How can a binder hold a surface that mixes greasy side chains, positive charges and exposed backbone? Nonpolar groups need close-fitting cover, while charged and polar groups need partners to replace any water they lose. This is the problem posed by a site on an HTH LytTR-type domain-containing protein from Paenibacillus, and the binder here is a nanobody. All structures and effects on binding are computed from a model's assessment of the interface, and none is measured.

Target sequence: MKIPVVRMKTTGDVDKDFVEIDLVKDVNFVYKWQKTKNSIECLAFFTSNGTYLALTTLREASISFSKYGYKPLDSSTLVNLSRIMETEPAENGSKITFIDHTVTFVRRKLI

Starting nanobody: DVQLQASGGGSVQAGGSLRLSCVASQNLNDNWILGWYRQVPGSQRERVALILEDDASYAGSVEGRFTISRDNAKNSIYLQMNNLKPEDSAVYYCRAVLTSTYWGQGTQVTVSS

Predicted complex (target, then binder):
């Protein structure tokens, strides 16, 4: 389940900036990202150790990552269901807390 | 608080089948994230299968052999395990997530060659 990615906030060190991450073990959620509104769409991978980028689309990832337990929980976010610890209601959706205690918000009501 | 009771484990020869069940003490609906995990001694629990609504996913080692299902009317989660291999021997735990994470007590599966 490891994929090649580049660090969003690069250090200039190739060995730190270009790494592999494990889709199942390392990643909490994935979202659409562009450096500017005219840039090519990238996909951002949120991990406990930072955010990483790959040159792919949310649509392609929603298909290929579903077998690893990722589900789209709104139009901009794929969530790794195996890393969810709890959910709570929020005004416009749900608050998701992951096993590393980080948090994201999605528009899907899970409660 | 939710209690999960896992059952259906046992001993079987390689190539055999088992059906695991997990019954919840509260009503389950489609918003619950449901799953089965397994653990051999000395290792971490590993994901076997997950389901949200009707959308199921599987570990690569069990895909095509195992099927997760839910029956909300019976507050139950199932794992149909076909073509069992000795490598499938483990304690199997059901997992349910909504406002918190709940685990079943585990059920032992032993597959002999």
């Amino acid at each position: 389940m490891k994929i090649p990615v580049v660090r969003m906030k690069t250090t200039g060190d190739v060995d730190k900036d270009f790494v592999e991450i494990d889709l199942v073990k390392d990643v909490n959620f994935v979202y659409k990202w562009q450096k500017t509104k005219n840039s090519i769409e990238c996909l951002a991978f949120f991990t406990s150790n930072g955010t990483y980028l790959a040159l792919t689309t949310l649509r392609e990832a929603s298909i290929s990552f579903s077998k690893y337990g990722y589900k789209p929980l709104d139009s901009s976010t794929l969530v790794n269901l195996s890393r969810i610890m709890e959910t709570e209601p929020a005004e416009n959706g749900s608050k998701i807390t992951f096993i590393d205690h980080t948090v994201t918000f999605v528009r899907r009501k899970l409660i | 608080d939710v209690q999960l009771q896992a059952s259906g484990g046992g001993s079987v020869q390689a190539g055999g089948s088992l059906r695991l069940s997990c019954v919840a003490s509260q009503n389950l609906n489609d918003n619950w994230i449901l799953g089965w995990y397994r653990q051999v001694p000395g290792s971490q629990r590993e994901r076997v299968a997950l389901i949200l609504e009707d959308d199921a996913s599987y570990a690569g080692s069990v895909e095509g052999r195992f099927t997760i299902s839910r029956d909300n009317a019976k507050n139950s989660i199932y794992l149909q395990m076909n073509n069992l291999k000795p490598e499938d021997s483990a304690v199997y735990y059901c997992r349910a997530v909504l406002t918190s994470t709940y685990w079943g007590q585990g059920t032992q599966v032993t597959v002999s060659s």

Numbering runs sequentially along each chain, with no antibody scheme. Each design makes one swap in the working design, meaning the best so far, and is compared with it. CDR1, CDR2 and CDR3 are the nanobody's binding loops.

What does Asn31Asp do in CDR1?

Prediction: The swap is damaging. The binder's Asn31 rests against the target's Leu110, whereas with aspartate the model cannot place the nanobody reliably. The side chains are similar in size, so the likely cost is a negative charge beside a nonpolar surface. Asn31 stays.

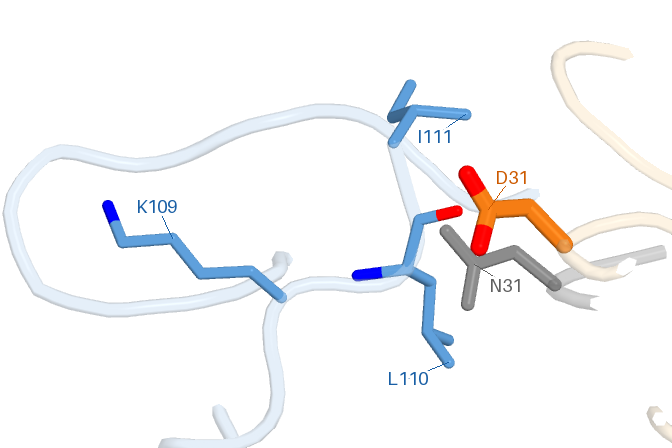
Asn31Asp near the target's Lys109, Leu110 and Ile111, with the old side chain gray, the new one orange and target residues blue. Only one of the repeated predictions is pictured each time, with dashes for its possible hydrogen bonds; the discussion ignores those that don't recur across predictions.

How does Ser57Leu fare in CDR2?

Prediction: It impairs binding. The binder's Ser57 lies against Lys67 in a target loop, and leucine leaves the docking uncertain. A larger, branched side chain may crowd a spot that suits a small polar one. Serine is kept.

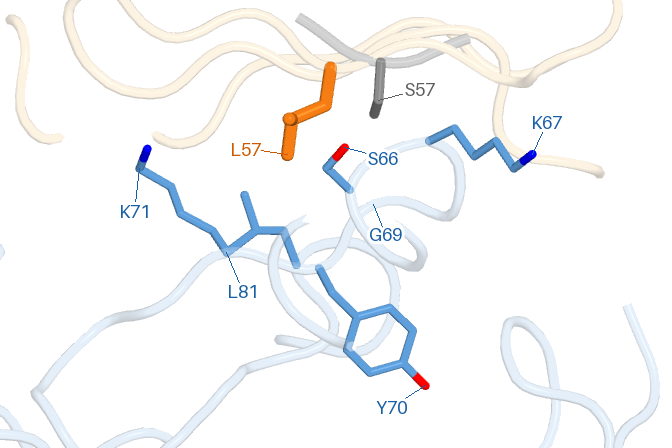
Ser57Leu with the target's Ser66, Lys67, Gly69 and Lys71.

What follows from Asp55Pro, also in CDR2?

Prediction: The calculation favors it. The binder's Asp55 packs against the target's Lys71 and forms a salt bridge with it. Proline gives up those contacts, but its backbone accepts a hydrogen bond from Lys71, and the backbone of the binder's Glu53 now bonds to that lysine too. Proline's ring may hold the loop in a shape that presents its carbonyls well, which could outweigh a salt bridge. Pro55 enters the working design.

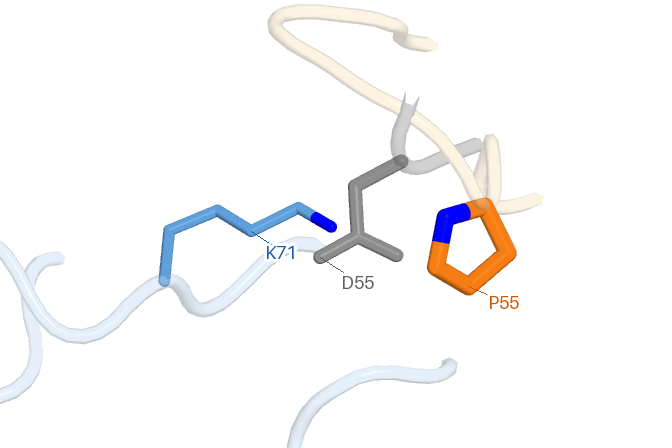
Asp55Pro beside the target's Lys71.

What is the effect of Arg95Lys, at the base of CDR3?

Prediction: It is strongly deleterious. The binder's Arg95 donates hydrogen bonds to the backbone of the target's Ser82 and Ile84, and the lysine version has no dependable bound arrangement. Positive charge alone is evidently insufficient. Arginine's broad, flat tip can span neighboring carbonyls in a way that lysine's compact amine probably cannot. Arg95 remains.

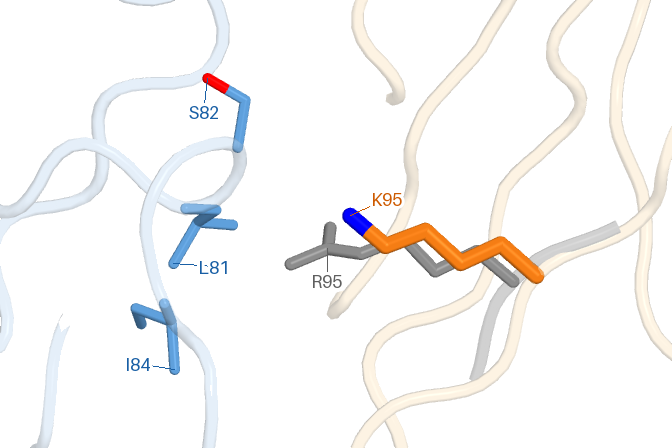
Arg95Lys with the target's Leu81, Ser82 and Ile84.

Back in CDR1, what comes of Asn31Tyr?

Prediction: This design is disfavored. Asparagine's contact with the target's Leu110 gives way to a complex that the model cannot settle. A ring might seem a good partner for leucine, but there may be too little room. Asn31 is retained, and the aspartate and tyrosine results together suggest a preference for something small and neutral.

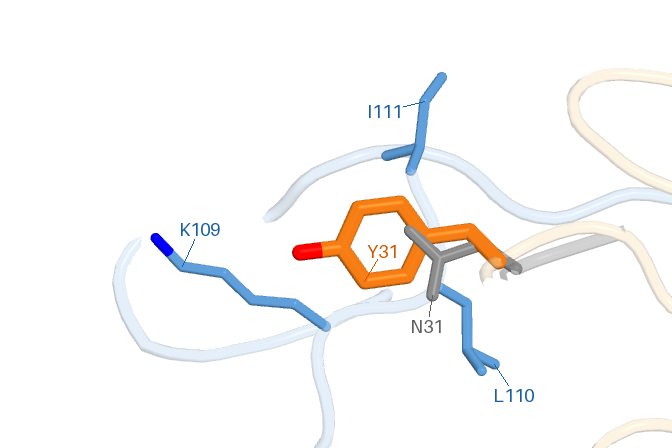
Asn31Tyr beside the target's Lys109, Leu110 and Ile111.

How does the interface respond to Ile33Trp in CDR1?

Prediction: Binding is severely impaired. The binder's Ile33 nestles against the target's Leu81 and Ile84, and with tryptophan no convincing placement emerges. Both residues are hydrophobic, so the trouble is probably the bulk of the rigid double ring. The working design keeps Ile33.

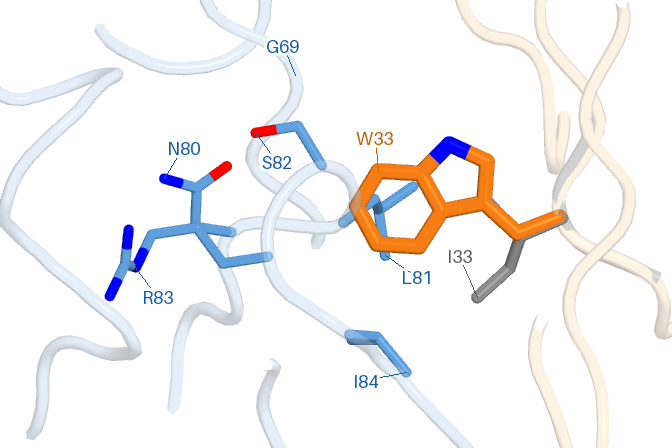
Ile33Trp, laid onto the earlier design's pose, with the target's Leu81, Ser82, Arg83 and Ile84.

What happens with Leu98Tyr in CDR3?

Prediction: The swap is advantageous. The binder's Leu98 touches the target's Ile111 and hydrogen bonds through its backbone to the target's Thr87. Tyrosine keeps the Ile111 contact, while the bonds to Thr87 pass to the next binder residue, Thr99. Elsewhere, the binder's Leu52 gains contact with the target's Leu110, and the binder's Ile33 loses touch with Ile84. The benefit may come from this resettling as much as from the ring's broad face. Tyr98 is carried forward.

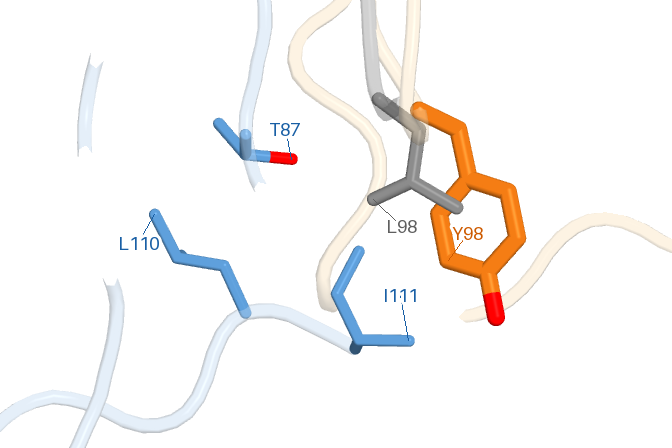
Leu98Tyr with the target's Thr87, Leu110 and Ile111.

Where does Leu52Asp in CDR2 lead?

Prediction: It is highly damaging. The binder's Leu52 sits against the target's Leu81, Arg108 and Leu110, and the aspartate design cannot be docked with any certainty. A nearby arginine might appear to invite an acid, but much of its side chain is hydrocarbon. Losing a greasy group in these surroundings probably costs more than charge pairing could repay. Leu52 stays.

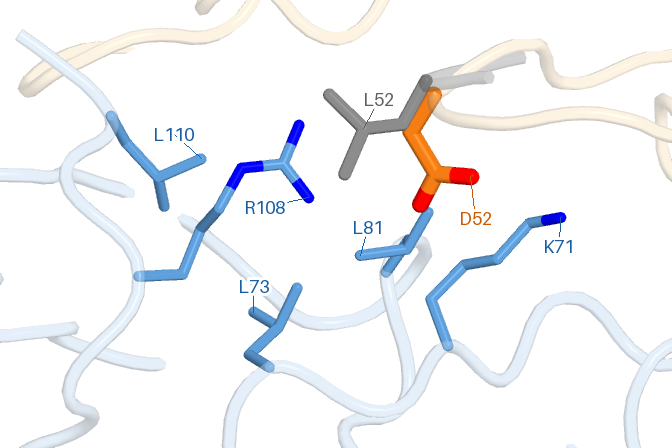
Leu52Asp, laid onto the earlier design's pose, among the target's Leu81, Arg108 and Leu110.

What does the calculation make of Ile33Met in CDR1?

Prediction: It is strongly disfavored. The binder's Ile33 now leans on the target's Leu81, and methionine leaves the binding geometry unresolved. Since both a flexible chain and a large ring do badly, the position seems to need isoleucine's compact, branched shape, perhaps for the nanobody's own packing as well. Isoleucine is kept.

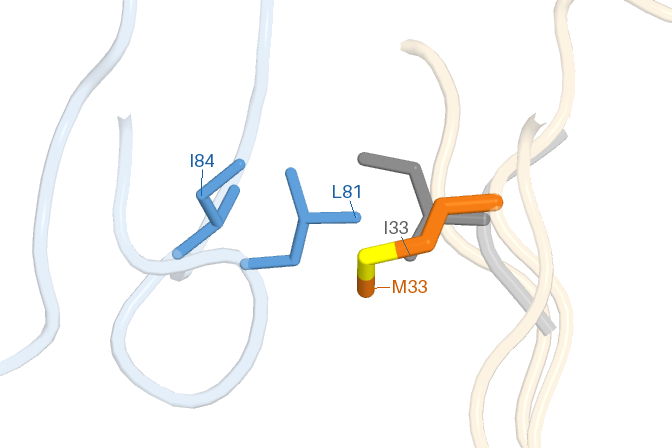
Ile33Met near the target's Leu81 and Ile84.

How does Thr99Arg play out in CDR3?

Prediction: It improves binding. The binder's Thr99 bonds to the target's Thr87 through its backbone. Arginine preserves this pairing and also reaches the target's Ile111. No salt bridge appears, so the gain plausibly comes from laying a long, flexible side chain along a nonpolar one. Arg99 joins the working design.

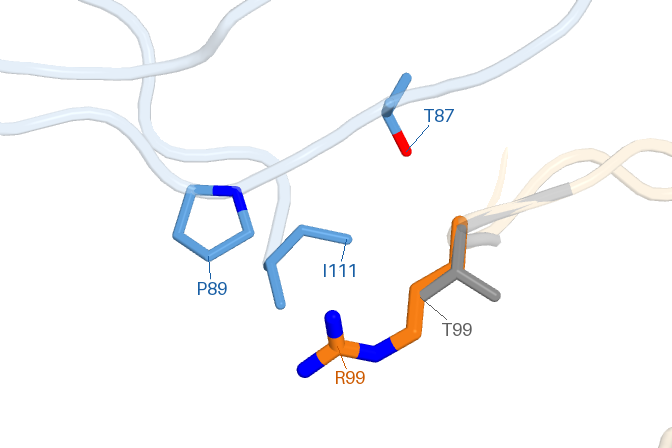
Thr99Arg with the target's Thr87, Pro89 and Ile111.

What is the result of Arg95Ile in CDR3?

Prediction: The swap is severely deleterious. The binder's Arg95 now hydrogen bonds to the backbone of the target's Leu81, Ser82 and Ile84, and presses against Ser82. Isoleucine makes no lasting contact with the target, and the binder's framework residue Arg47 also loses its contact with the target's Tyr68. A short hydrocarbon apparently can neither reach this backbone nor satisfy it. Arg95 is retained.

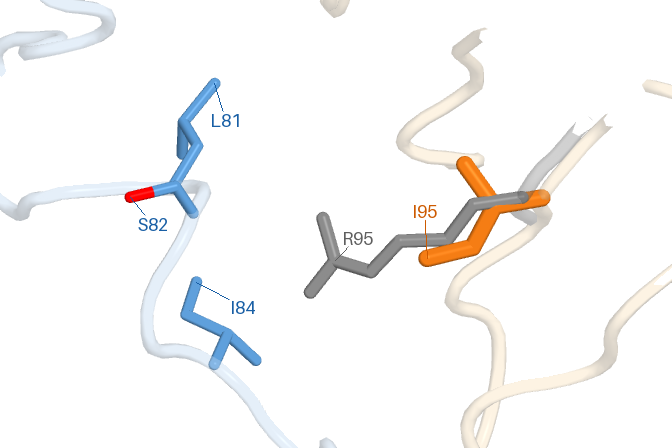
Arg95Ile facing the target's Leu81, Ser82 and Ile84.

And Arg95Tyr at the same position?

Prediction: It is tolerated, with little change either way. Arginine's hydrogen bonds disappear, and tyrosine only grazes the target's Leu81, Ser82 and Ile84. The contacts do not explain why this costs so little when lysine and isoleucine cost so much. A long side chain with a flat group may be what matters, since arginine and tyrosine share that shape. With no gain, the working design keeps arginine.

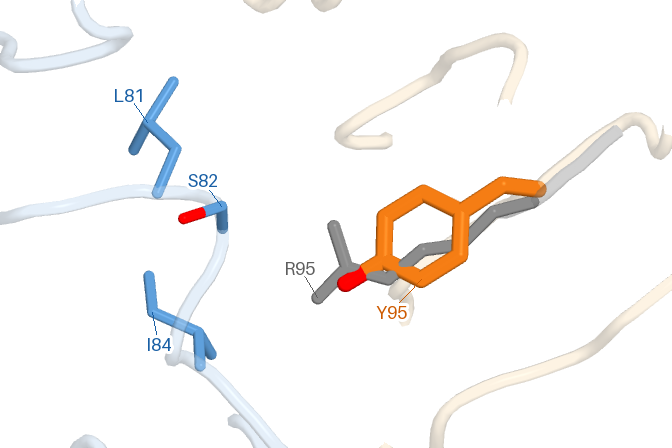
Arg95Tyr with the target's Leu81, Ser82 and Ile84.

What does Ser100Gly do in CDR3?

Prediction: The effect is neutral. The binder's Ser100 only brushes the target's Met85 and Glu86, and glycine keeps a faint contact with Met85. The bond from the binder's Arg95 to the target's Leu81 backbone drops out at no evident cost. The serine side chain seems to contribute little, and the swap is not adopted.

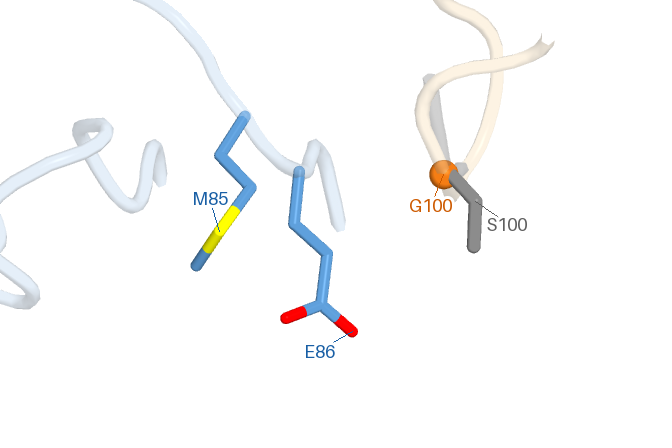
Ser100Gly beside the target's Met85 and Glu86.

How does Leu50Phe fare in CDR2?

Prediction: Binding is impaired. Both leucine and phenylalanine lie against the target's Leu81 and Ser82. With the ring present, however, the binder's Arg95 loses its hydrogen bonds to the backbone of those residues, along with its packing against Ser82. The extra bulk probably displaces this neighbor, showing how a swap can keep its own contacts and still disturb others. Leu50 remains.

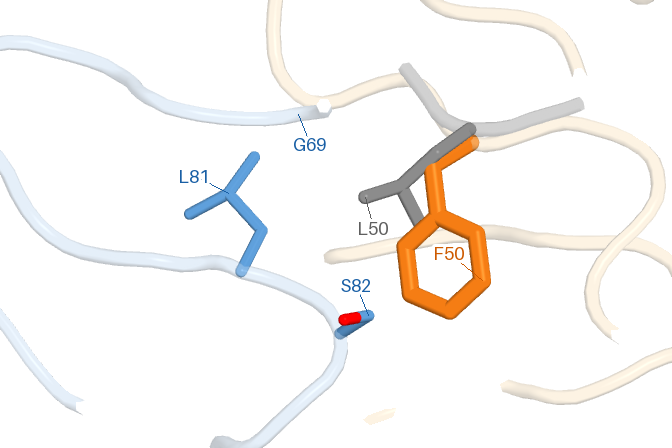
Leu50Phe with the target's Gly69, Leu81 and Ser82.

What comes of Leu52Asn in CDR2?

Prediction: It is very damaging. In the working design, Leu52 fits against the target's Arg108 and Leu110, and with asparagine the model finds no trustworthy complex. Asparagine is uncharged, so the earlier aspartate result is unlikely to reflect charge alone. Both point to a need for nonpolar surface here, and leucine is kept.

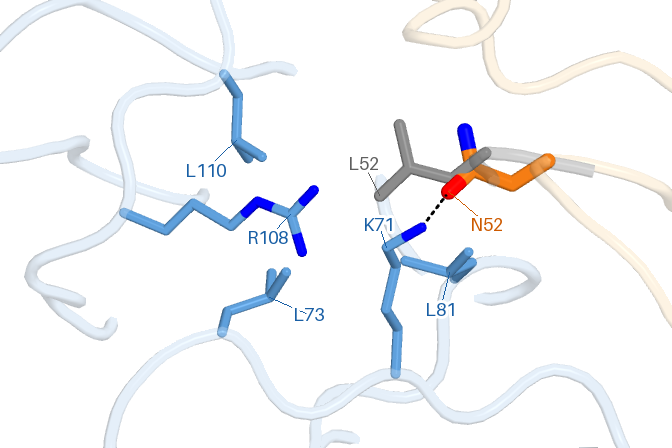
Leu52Asn among the target's Leu81, Arg108 and Leu110.

What is the effect of Arg99Tyr in CDR3?

Prediction: The calculation disfavors it. Tyrosine keeps arginine's backbone bonds to the target's Thr87 and its contact with Ile111, so the local contacts do not account for the decline. The binder's Arg95 does lose its bond to the target's Ser82 backbone, which may signal a small shift of the loop around the stiffer side chain. Arg99 stays.

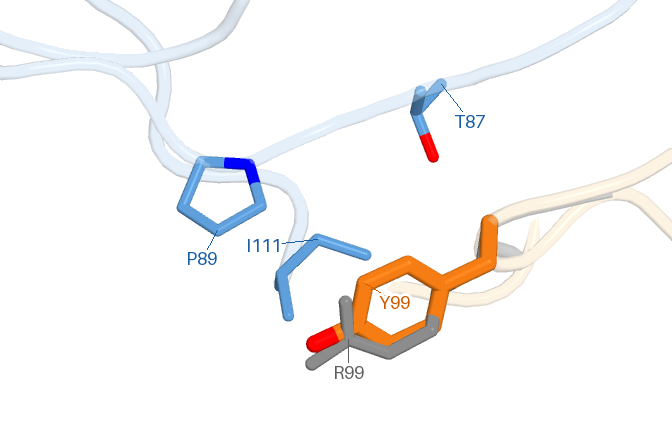
Arg99Tyr with the target's Thr87, Pro89 and Ile111.

What follows from Tyr98Phe in CDR3?

Prediction: The swap is tolerated and brings no clear gain. Either ring rests on the target's Ile111, suggesting that the aromatic surface does the work and the hydroxyl is dispensable. The working design retains Tyr98.

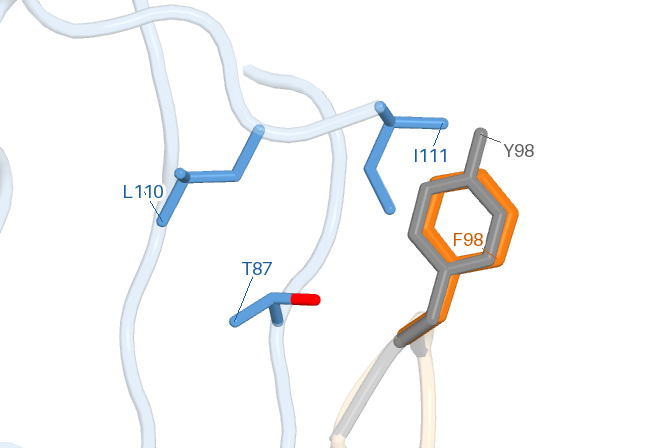
Tyr98Phe near the target's Thr87, Leu110 and Ile111.

The best design overall carries Asp55Pro, Leu98Tyr and Thr99Arg. It is predicted to bind far better than the starting nanobody, and its interface is modelled with confidence.

Final nanobody: DVQLQASGGGSVQAGGSLRLSCVASQNLNDNWILGWYRQVPGSQRERVALILEDPASYAGSVEGRFTISRDNAKNSIYLQMNNLKPEDSAVYYCRAVYRSTYWGQGTQVTVSS

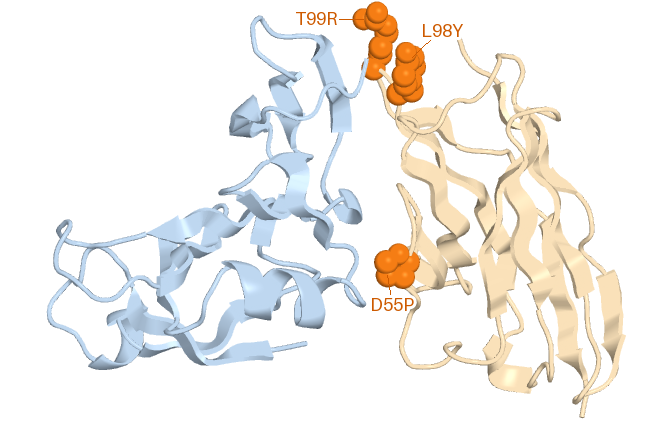
The whole final complex, with the target pale blue, the binder pale orange and the side chains that differ from the start as orange spheres.

What does this target want from a binder? The predictions favor closely fitted nonpolar side chains at the center: Ile33 and Leu50 against the target's Leu81, and Leu52 against its Arg108 and Leu110. At the target's Ile111, they favor an aromatic ring from binder position 98, with or without a hydroxyl, and arginine from position 99.

Backbone hydrogen bonds carry much of the rest of the modelled interface. The binder's Arg99 and Thr101 pair with the target strand at Thr87 and Met85, while its Arg95 reaches the target backbone at Leu81, Ser82 and Ile84, although tyrosine does about as well at that position. In CDR2, proline is favored at 55, where the backbone of residues 53 to 55 engages the target's Lys71, and the binder's Glu53 forms a salt bridge with the target's Arg108. Small, neutral polar residues are preferred at binder positions 31 and 57, while 100 accepts serine or glycine.

The predictions argue against added bulk at binder positions 31, 33, 50 and 57, methionine at 33, polar residues at 52, lysine or isoleucine at 95, and tyrosine in place of Arg99. They also give no support to adding acids at 31 or 52 simply because the site is rich in positive charge.